Target, a DUF4145 domain-containing protein from Streptomyces: MNPLRLRALVTRLPDDISVSLAAQALLGQAVQAEVMMDTLIASRLGRSTYEVLLLQSKAICQLSINAKLGLLQEILEAERWDDDFPFVLPVLRALFTLRNKLAHSLPYEFDGADQGELTANLWSSRRGAVKIEQVSLATMVGLVHSAQHVTQVDMQFLHVRALPEEYWTAE

Starting design, a 70-residue minibinder: MSEEIEELFELYREAEKMFKDIMKSDGVSVSDFLRLSKLTNKFNRKFKKFIRDGSNDELRDFIKEMRKNP

Predicted structure:
């Protein structure tokens, strides 16, 4: 779901919002973020346009998300880009942590009575036990928007920095 | 440096400052994220247009500035 549409839905219906719409938007942001991670990693490691494409399509796309996060961390630290973009990794790690919880969870319910917050109850089964974890709608919405910014601004800036020299001199 | 490149960096700095303020703040509201999303989308549209339409000299200048430490 487009983050702008999610924002409009959430602000219009905060008291009776379906948490599933926020969850769907978050899952969509996770897909977009992973594509951008693949692009950034490939662009930094490839020495030509051909190598970047080959790395992205044949190697990096096959890594687990944790492996991609680790590679990205090493790139950011080696280039010292985490000094200028200190929230890229924290936002991405939070995004994929919550994405994993949502992917393994059943029904979304609202509970705002005790804490004044709209929350989702995430039901999961692990080793035969039911586990319930709570996530606030505000956390989901904030993370969707933060991930949008990281993906469309911070990582796009870094992508341009990472592009090989060949890409800049193309006719 | 062209006016278009200067406008992109101005917009980038504005969006980045707002984002960092939000991430450091306690009690961030939905309206704060609304304002951020508007800036983020404006930057993204202008950035994509510049990459698509920019001359080789303009793109080279932009990339040179992007590769400097911010």
């Amino acid at each position: 779901m487009n983050p702008l549409r999610l924002r409009a839905l959430v602000t219009r219906l905060p008291d009776d919002i379906s948490v599933s719409l926020a969850a769907q938007a978050l899952l969509g942001q996770a897909v977009q973020a992973e594509v951008m991670m693949d692009t950034l990693i490939a662009s930094r490691l490839g020495r030509s346009t051909y190598e970047v494409l080959l790395l992205q399509s044949k190697a990096i796309c096959q890594l687990s998300i944790n492996a991609k996060l680790g590679l990205l961390q090493e790139i950011l630290e080696a280039e010292r880009w985490d000094d200028d973009f200190p929230f890229v990794l924290p936002v991405l790690r939070a995004l994929f942590t919550l994405r994993n919880k949502l992917a393994h969870s059943l029904p979304y319910e609202f509970d705002g009575a005790d804490q004044g917050e709209l929350t989702a109850n995430l039901w999961s089964s692990r080793r035969g036990a039911v586990k319930i974890e709570q996530v606030s709608l505000a956390t989901m919405v904030g993370l969707v928007h933060s991930a949008q910014h990281v993906t469309q601004v911070d990582m796009q800036f870094l992508h341009v920095r990472a592009l090989p020299e060949e890409y800049w001199t193309a006719e | 440096m062209s006016e278009e490149i200067e406008e992109l960096f101005e917009l980038y700095r504005e969006a980045e400052k707002m984002f960092k303020d939000i991430m450091k703040s306690d009690g961030v509201s939905v309206s704060d994220f609304l304002r951020l999303s508007k800036l983020t989308n404006k930057f993204n549209r202008k950035f994509k247009k510049f990459i698509r339409d920019g001359s080789n000299d303009e793109l080279r200048d932009f990339i040179k500035e992007m590769r400097k430490n911010p």

The site is largely helical. It follows the target from Gly142 to Trp168 and takes in a neighbouring patch around Phe85 and Phe87. Binder helices 1 and 2 flank target His149, while helix 3 lies against target Val160 and Trp168. All structures here are computed, and each effect on binding is a judgement drawn from the modelled interface rather than a measurement.

## Design 1

Is the variant with p.Phe19Asn and p.Leu34Tyr expected to keep, gain or lose binding?

Result: It is likely to lose a great deal, and no reliable complex emerges. In helix 1, binder Phe19 nestles among target Phe87, Ser146, His149 and Val150, while Leu34 in helix 2 has no regular partner. A small polar amide probably fills the ring's space poorly, though the substitutions are not separated. The starting design remains the running best.

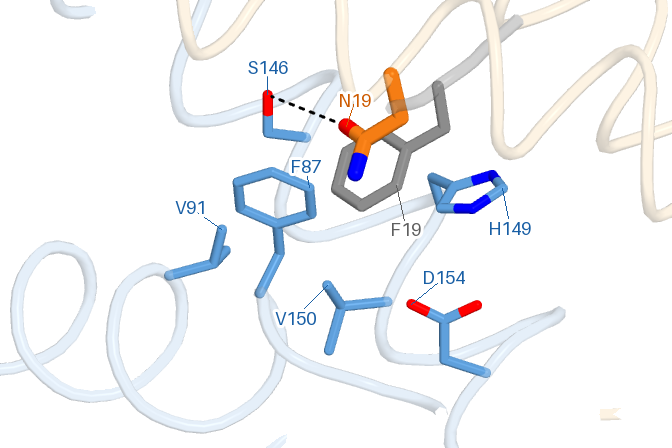
Close-up of p.Phe19Asn near target Phe87, His149 and Val150, with the old side chain gray, the new one orange and target residues blue. In every panel, a dashed line is a polar contact in that particular model; the discussion ignores those that don't recur across predictions.

## Design 2

Is predicted binding preserved with p.Glu16Pro and p.Thr40Ser?

Result: No, it is sharply reduced, and the binder's placement becomes uncertain. Binder Glu16 in helix 1 and Thr40 in helix 2 both hydrogen-bond to target His149. Serine retains a hydroxyl, whereas proline removes the carboxylate and tends to break helices, making it the likelier culprit.

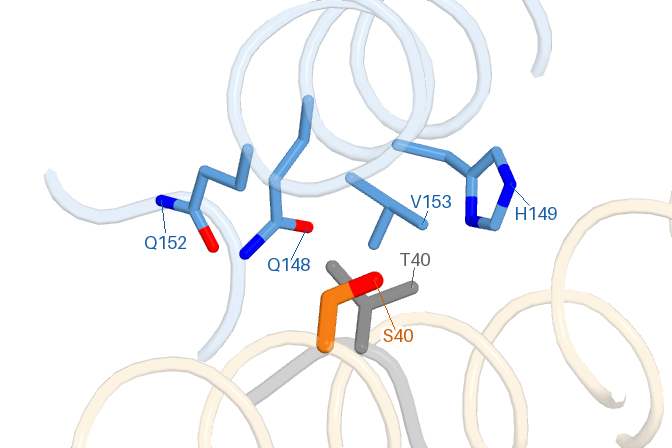
p.Thr40Ser laid onto the earlier design's pose, near target His149, Gln152 and Val153.

## Design 3

Do p.Thr40His and p.Arg67Met cost anything in predicted binding?

Result: Yes, much is lost, and no convincing binding mode remains. Binder Thr40 sits against target His149, Gln152 and Val153, where a ring may not fit. In helix 3, Arg67 hydrogen-bonds to the backbone of target Arg161 and Leu163, which methionine's side chain cannot do. Either change could contribute.

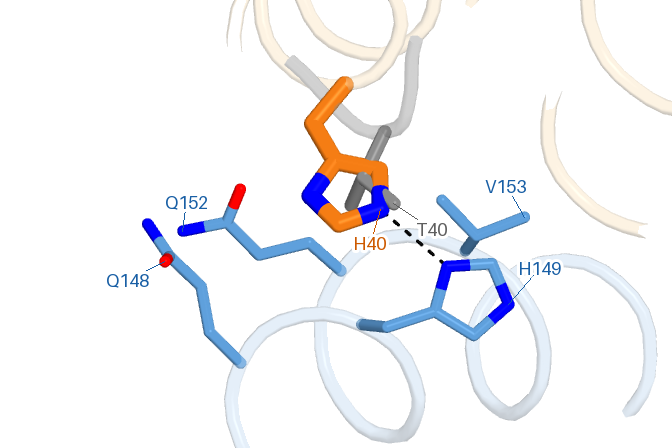
p.Thr40His beside target Gln148, His149, Gln152 and Val153.

## Design 4

Should we expect p.Phe19His with p.Met66Tyr to keep, gain or lose binding?

Result: A large loss is likely, with no dependable model of the complex. Histidine puts a smaller, more polar ring at binder position 19, beside target Phe87 and Val150. Tyrosine adds bulk in helix 3, where Met66 meets target Phe157 and Val160. Both designs replacing Phe19 fare badly, suggesting that its hydrophobic ring matters, although neither isolates it.

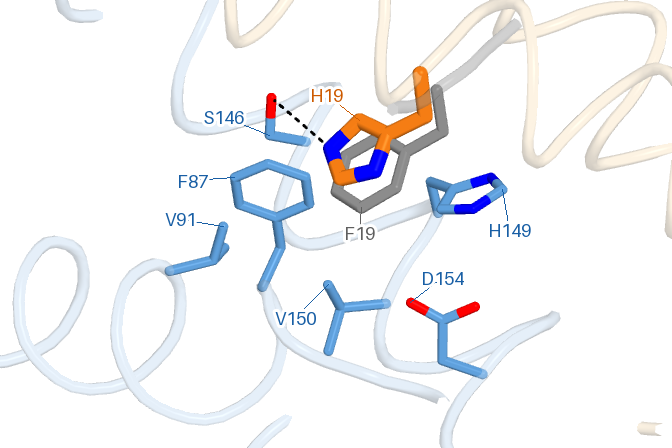
p.Phe19His among target Phe87, Ser146, His149 and Val150.

## Design 5

Does the variant with p.Lys20Glu and p.Phe33Met preserve modelled binding?

Result: No, it is reduced, and the binder shifts position. In helix 1, Glu20 still touches target Phe87 but loses lysine's hydrogen bond to the backbone of target Asp84, and it brings a negative charge toward that acidic residue. In helix 2, Met33 still meets target Gly142 and His145, perhaps less snugly than a flat ring.

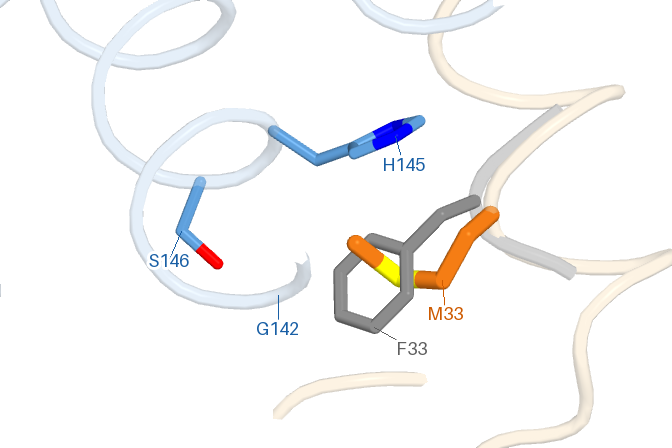
p.Phe33Met next to target Gly142, His145 and Ser146.

## Design 6

Is there a predicted cost to p.Ile63Leu with p.Met66Glu?

Result: No cost; binding holds in the model. In helix 3, Leu63 keeps isoleucine's contacts with target Val160 and Trp168. Glu66 stays against target Phe157, gives up Val160, and forms a salt bridge with target Arg161 in place of a backbone hydrogen bond. These changes may balance out, and the starting design stays the running best.

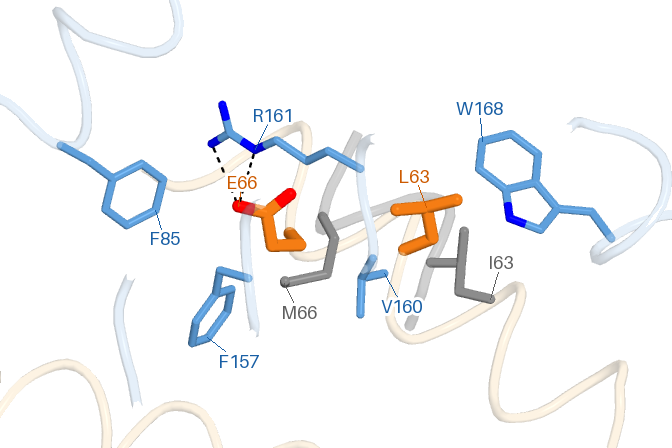
p.Met66Glu and p.Ile63Leu with target Phe157, Val160, Arg161 and Trp168.

## Design 7

Is the p.Lys24Arg variant expected to keep, gain or lose binding?

Result: It is likely to gain binding. In helix 1, Lys24 only grazes target Phe87, whereas Arg24 rests against it. Arginine's flat guanidinium group suits an aromatic neighbour, which plausibly explains the benefit of this lone substitution. It is carried forward in the new running best.

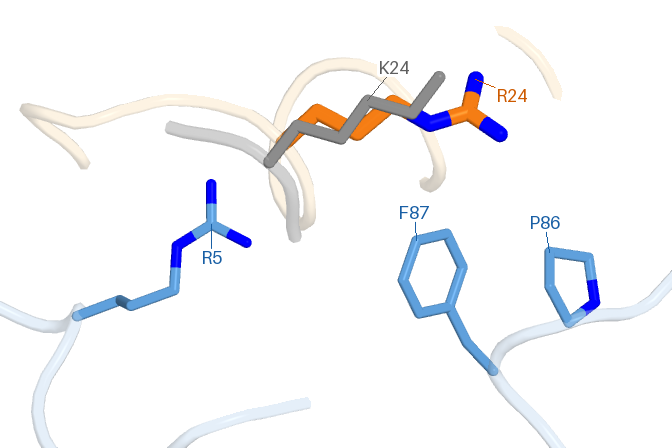
p.Lys24Arg near target Pro86 and Phe87.

## Design 8

Is predicted binding preserved with p.Asp26Ser and p.Phe33Tyr?

Result: Preserved and improved. In a binder loop, Ser26 gives up aspartate's faint contact with target Arg5. Tyr33 keeps a ring against target Gly142 and His145 but no longer meets target Leu6. Elsewhere, binder Lys68 gains a backbone hydrogen bond to target Arg161, and binder Tyr12 leaves target Phe85. These mixed changes do not clearly explain the gain. Both substitutions join the running best.

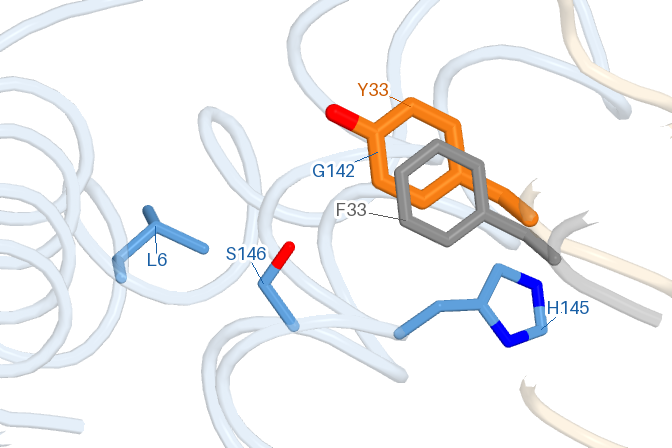
p.Phe33Tyr with target Leu6, Gly142, His145 and Ser146.

## Design 9

Do p.Met23Gln and p.Phe47Tyr cost us any predicted binding?

Result: No, the design gains. In helix 1, Gln23 keeps methionine's contact with target Phe87, and its amide adds a hydrogen bond to target Ser146. In helix 2, Tyr47 touches target Gln156 more lightly than phenylalanine does, and binder Lys68 loses its recent hydrogen bond. Gln23 offers the more obvious explanation, but is not tested alone. Both are carried forward.

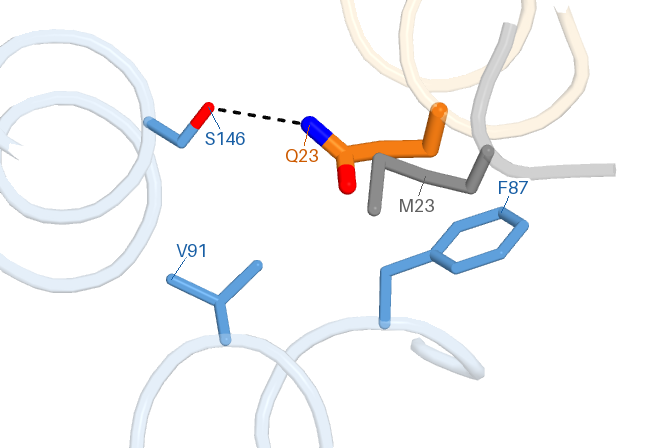
p.Met23Gln beside target Phe87, Val91 and Ser146.

## Design 10

What is expected of p.Tyr12Ile with p.Met66Pro: binding kept, gained or lost?

Result: A heavy loss is likely, and the complex cannot be modelled with assurance. In helix 1, Tyr12 covers target Val153 and Phe157, a surface that the shorter isoleucine may not span. Proline may distort helix 3 just where Met66 meets target Phe157 and Val160.

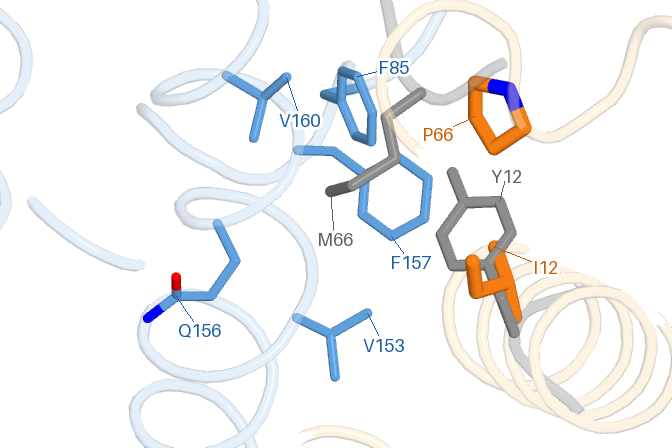
p.Met66Pro and p.Tyr12Ile laid onto the earlier design's pose, near target Val153, Phe157 and Val160.

## Design 11

Is modelled binding preserved with p.Phe9Val and p.Ser31Trp?

Result: No, it is greatly reduced. In helix 1, Phe9 leans on target Phe157, a contact that the shorter valine fails to hold. Neither serine nor tryptophan at position 31 in helix 2 engages the target consistently. Binder Asn44 gains a hydrogen bond to target Gln156, while Arg67 loses packing against target Val160. The missing aromatic pairing is a plausible cause.

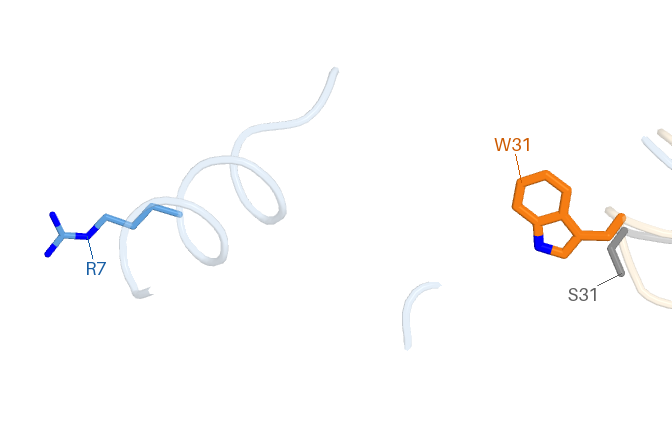
p.Ser31Trp with target Arg7.

## Design 12

Do p.Leu34Ala and p.Arg67Leu carry a cost in predicted binding?

Result: No, binding is expected to hold. Binder Ala34 loses only a glancing contact with target His145. Leu67 still lies against target Val160 and Arg161, but without arginine's hydrogen bonds to their backbone or its contact with target Trp168. Binder Thr40 picks up target Gln152. Those hydrogen bonds appear dispensable here, and the running best is unchanged.

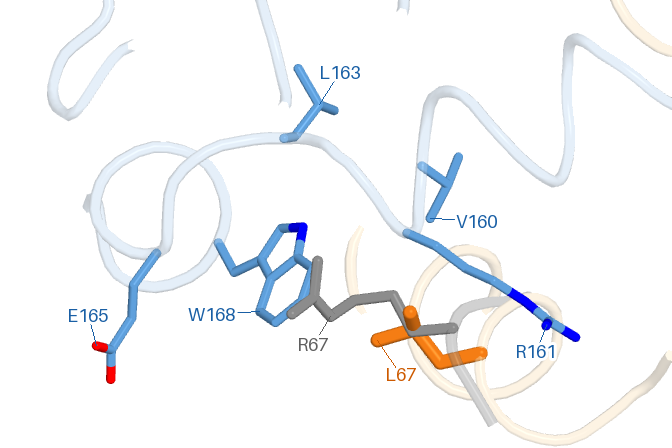
p.Arg67Leu near target Val160, Arg161 and Trp168.

## Design 13

Is the variant with p.Phe9Trp and p.Tyr12Met expected to keep, gain or lose binding?

Result: It is likely to lose much of it. Despite its size, binder Trp9 only skims target Phe157. Met12 keeps Phe157 and reaches target Phe85 but lets go of target Val153, and binder Arg67 again loses packing against target Val160. Together with designs 10 and 11, this suggests that the original rings fit this hydrophobic patch particularly well.

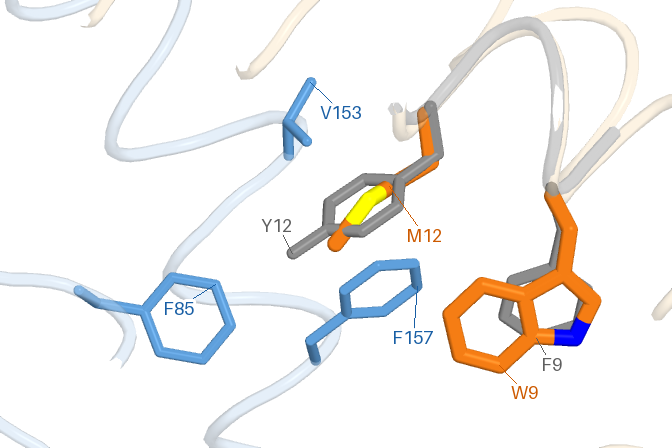
p.Tyr12Met and p.Phe9Trp with target Phe85, Val153 and Phe157.

## Design 14

Do p.Asn41Leu and p.Arg67Trp preserve predicted binding?

Result: No, it is reduced. In helix 2, Leu41 touches target Gln148 but cannot hydrogen-bond to it as asparagine does. Trp67 keeps contact with target Val160, Arg161 and Trp168 without the backbone hydrogen bonds. Since design 12 tolerates losing those, suspicion falls on the missing Asn41 bond or on tryptophan's bulk.

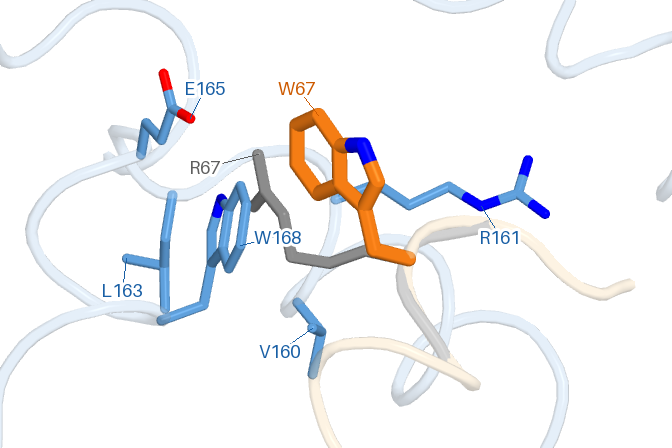
p.Arg67Trp among target Val160, Arg161 and Trp168.

## Design 15

Does p.Thr40Phe cost anything in predicted binding?

Result: Yes, the loss is large, and the binder finds no trustworthy position. Binder Thr40 sits close against target Gln148 and His149, hydrogen-bonding to the latter. Phenylalanine removes the hydroxyl and probably crowds the target helix.

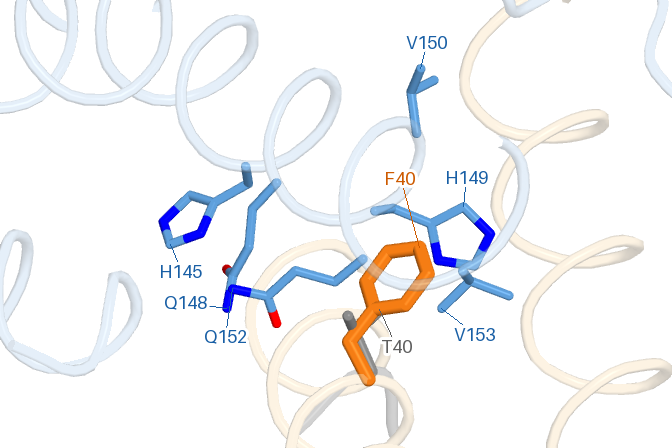
p.Thr40Phe laid onto the earlier design's pose, near target Gln148, His149 and Gln152.

## Design 16

Would p.Thr40His on its own be expected to keep, gain or lose binding?

Result: A severe loss is likely, again without a credible complex. Histidine can form hydrogen bonds, yet it cannot stand in for binder Thr40 beside target His149, so size is probably the obstacle. This substitution could by itself account for design 3.

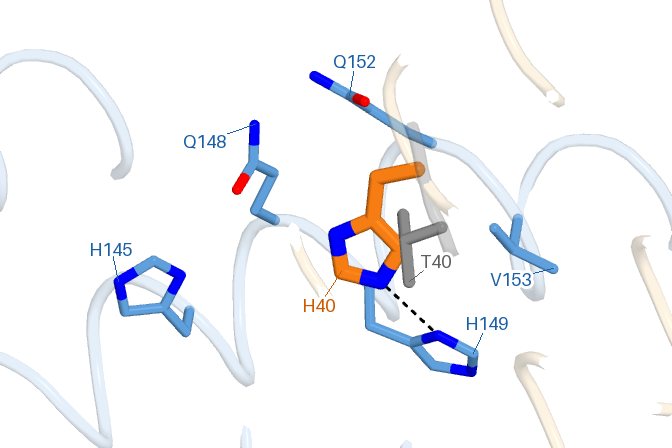
p.Thr40His with target His145, Gln148, His149 and Gln152.

## Design 17

Is predicted binding preserved with p.Ile63Leu and p.Met66Ala?

Result: Yes, essentially preserved. Binder Leu63 still meets target Val160 and Trp168, and even the small Ala66 reaches target Phe157 and Val160, although binder Arg67 loses its hold on Val160. As in design 6, methionine seems unnecessary at position 66. Neither substitution is carried forward.

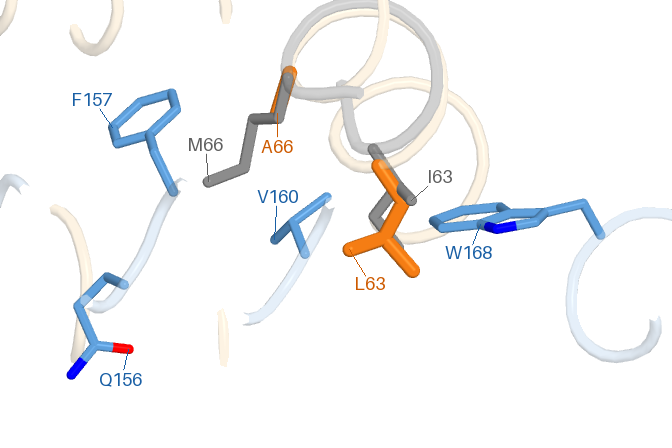
p.Met66Ala and p.Ile63Leu near target Phe157, Val160 and Trp168.

## Design 18

Do p.Thr40Ser and p.Ile63Phe cost us any predicted binding?

Result: No, the design gains and becomes the running best. Binder Ser40 keeps the hydrogen bond to target His149, though not the contact with Gln148. Phe63 retains target Val160 and Trp168 and extends to Leu163 and Tyr167. Elsewhere, binder Tyr12 regains target Phe85, Phe19 reaches target Val91, and Asn41 hydrogen-bonds to target Gln152, while Arg67 lets go of target Val160. The larger ring plausibly fills its hydrophobic site better, but the credit cannot be divided. Serine's acceptability here points further to proline as the trouble in design 2.

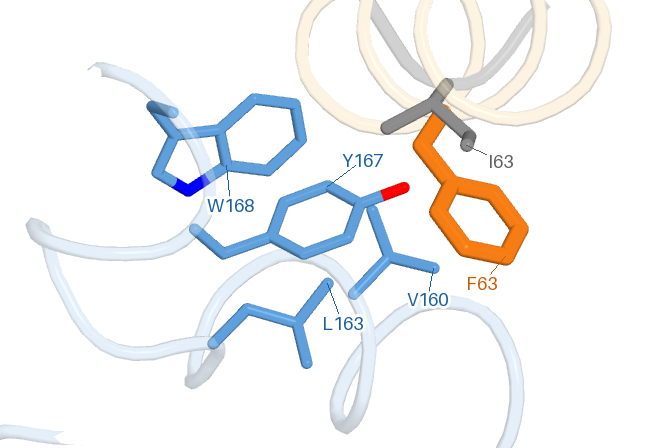
p.Ile63Phe among target Val160, Leu163, Tyr167 and Trp168.

## What the predictions favor

Design 18 is the best overall, with a confidently modelled interface and far better predicted binding than the start. It carries p.Met23Gln, p.Lys24Arg, p.Asp26Ser, p.Phe33Tyr, p.Thr40Ser, p.Phe47Tyr and p.Ile63Phe.

Final sequence: MSEEIEELFELYREAEKMFKDIQRSSGVSVSDYLRLSKLSNKFNRKYKKFIRDGSNDELRDFFKEMRKNP

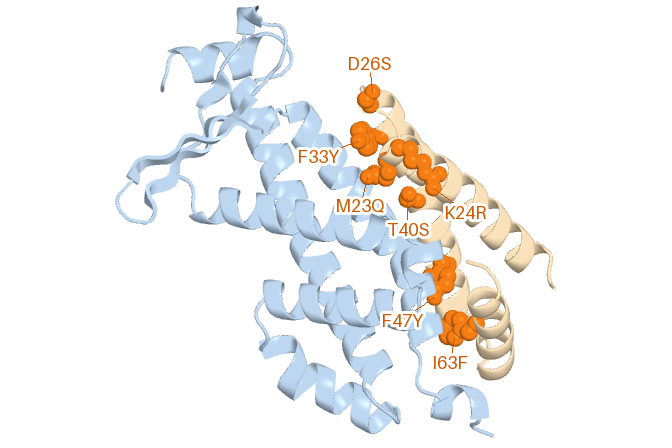
The whole final complex, with the target pale blue, the binder pale orange and side chains that differ from the start as orange spheres.

The predictions favor aromatic binder residues on the target's hydrophobic patches: Phe9 and Tyr12 at target Phe157, Phe19 between target Phe87 and Val150, and Phe63 beside target Tyr167 and Trp168. Binder Tyr33 supplies another ring over target Gly142 and His145. Support for these choices comes from paired substitutions, so individual contributions remain uncertain.

Around target Phe87, the models favor binder Arg24, the one gain shown in isolation, with Lys20 and Gln23 hydrogen-bonding to target Asp84 and Ser146. Target His149 appears to want a small hydroxyl side chain at binder position 40, with Glu16 and Asn41 providing further hydrogen bonds nearby. Binder positions 66 and 67 are more forgiving, accepting alanine or glutamate at the former and leucine at the latter.

The clearest thing to avoid is a ring at position 40. The predictions also argue against proline in the contacting helices, polar replacements for Phe19, and reshaping the aromatic pair at positions 9 and 12.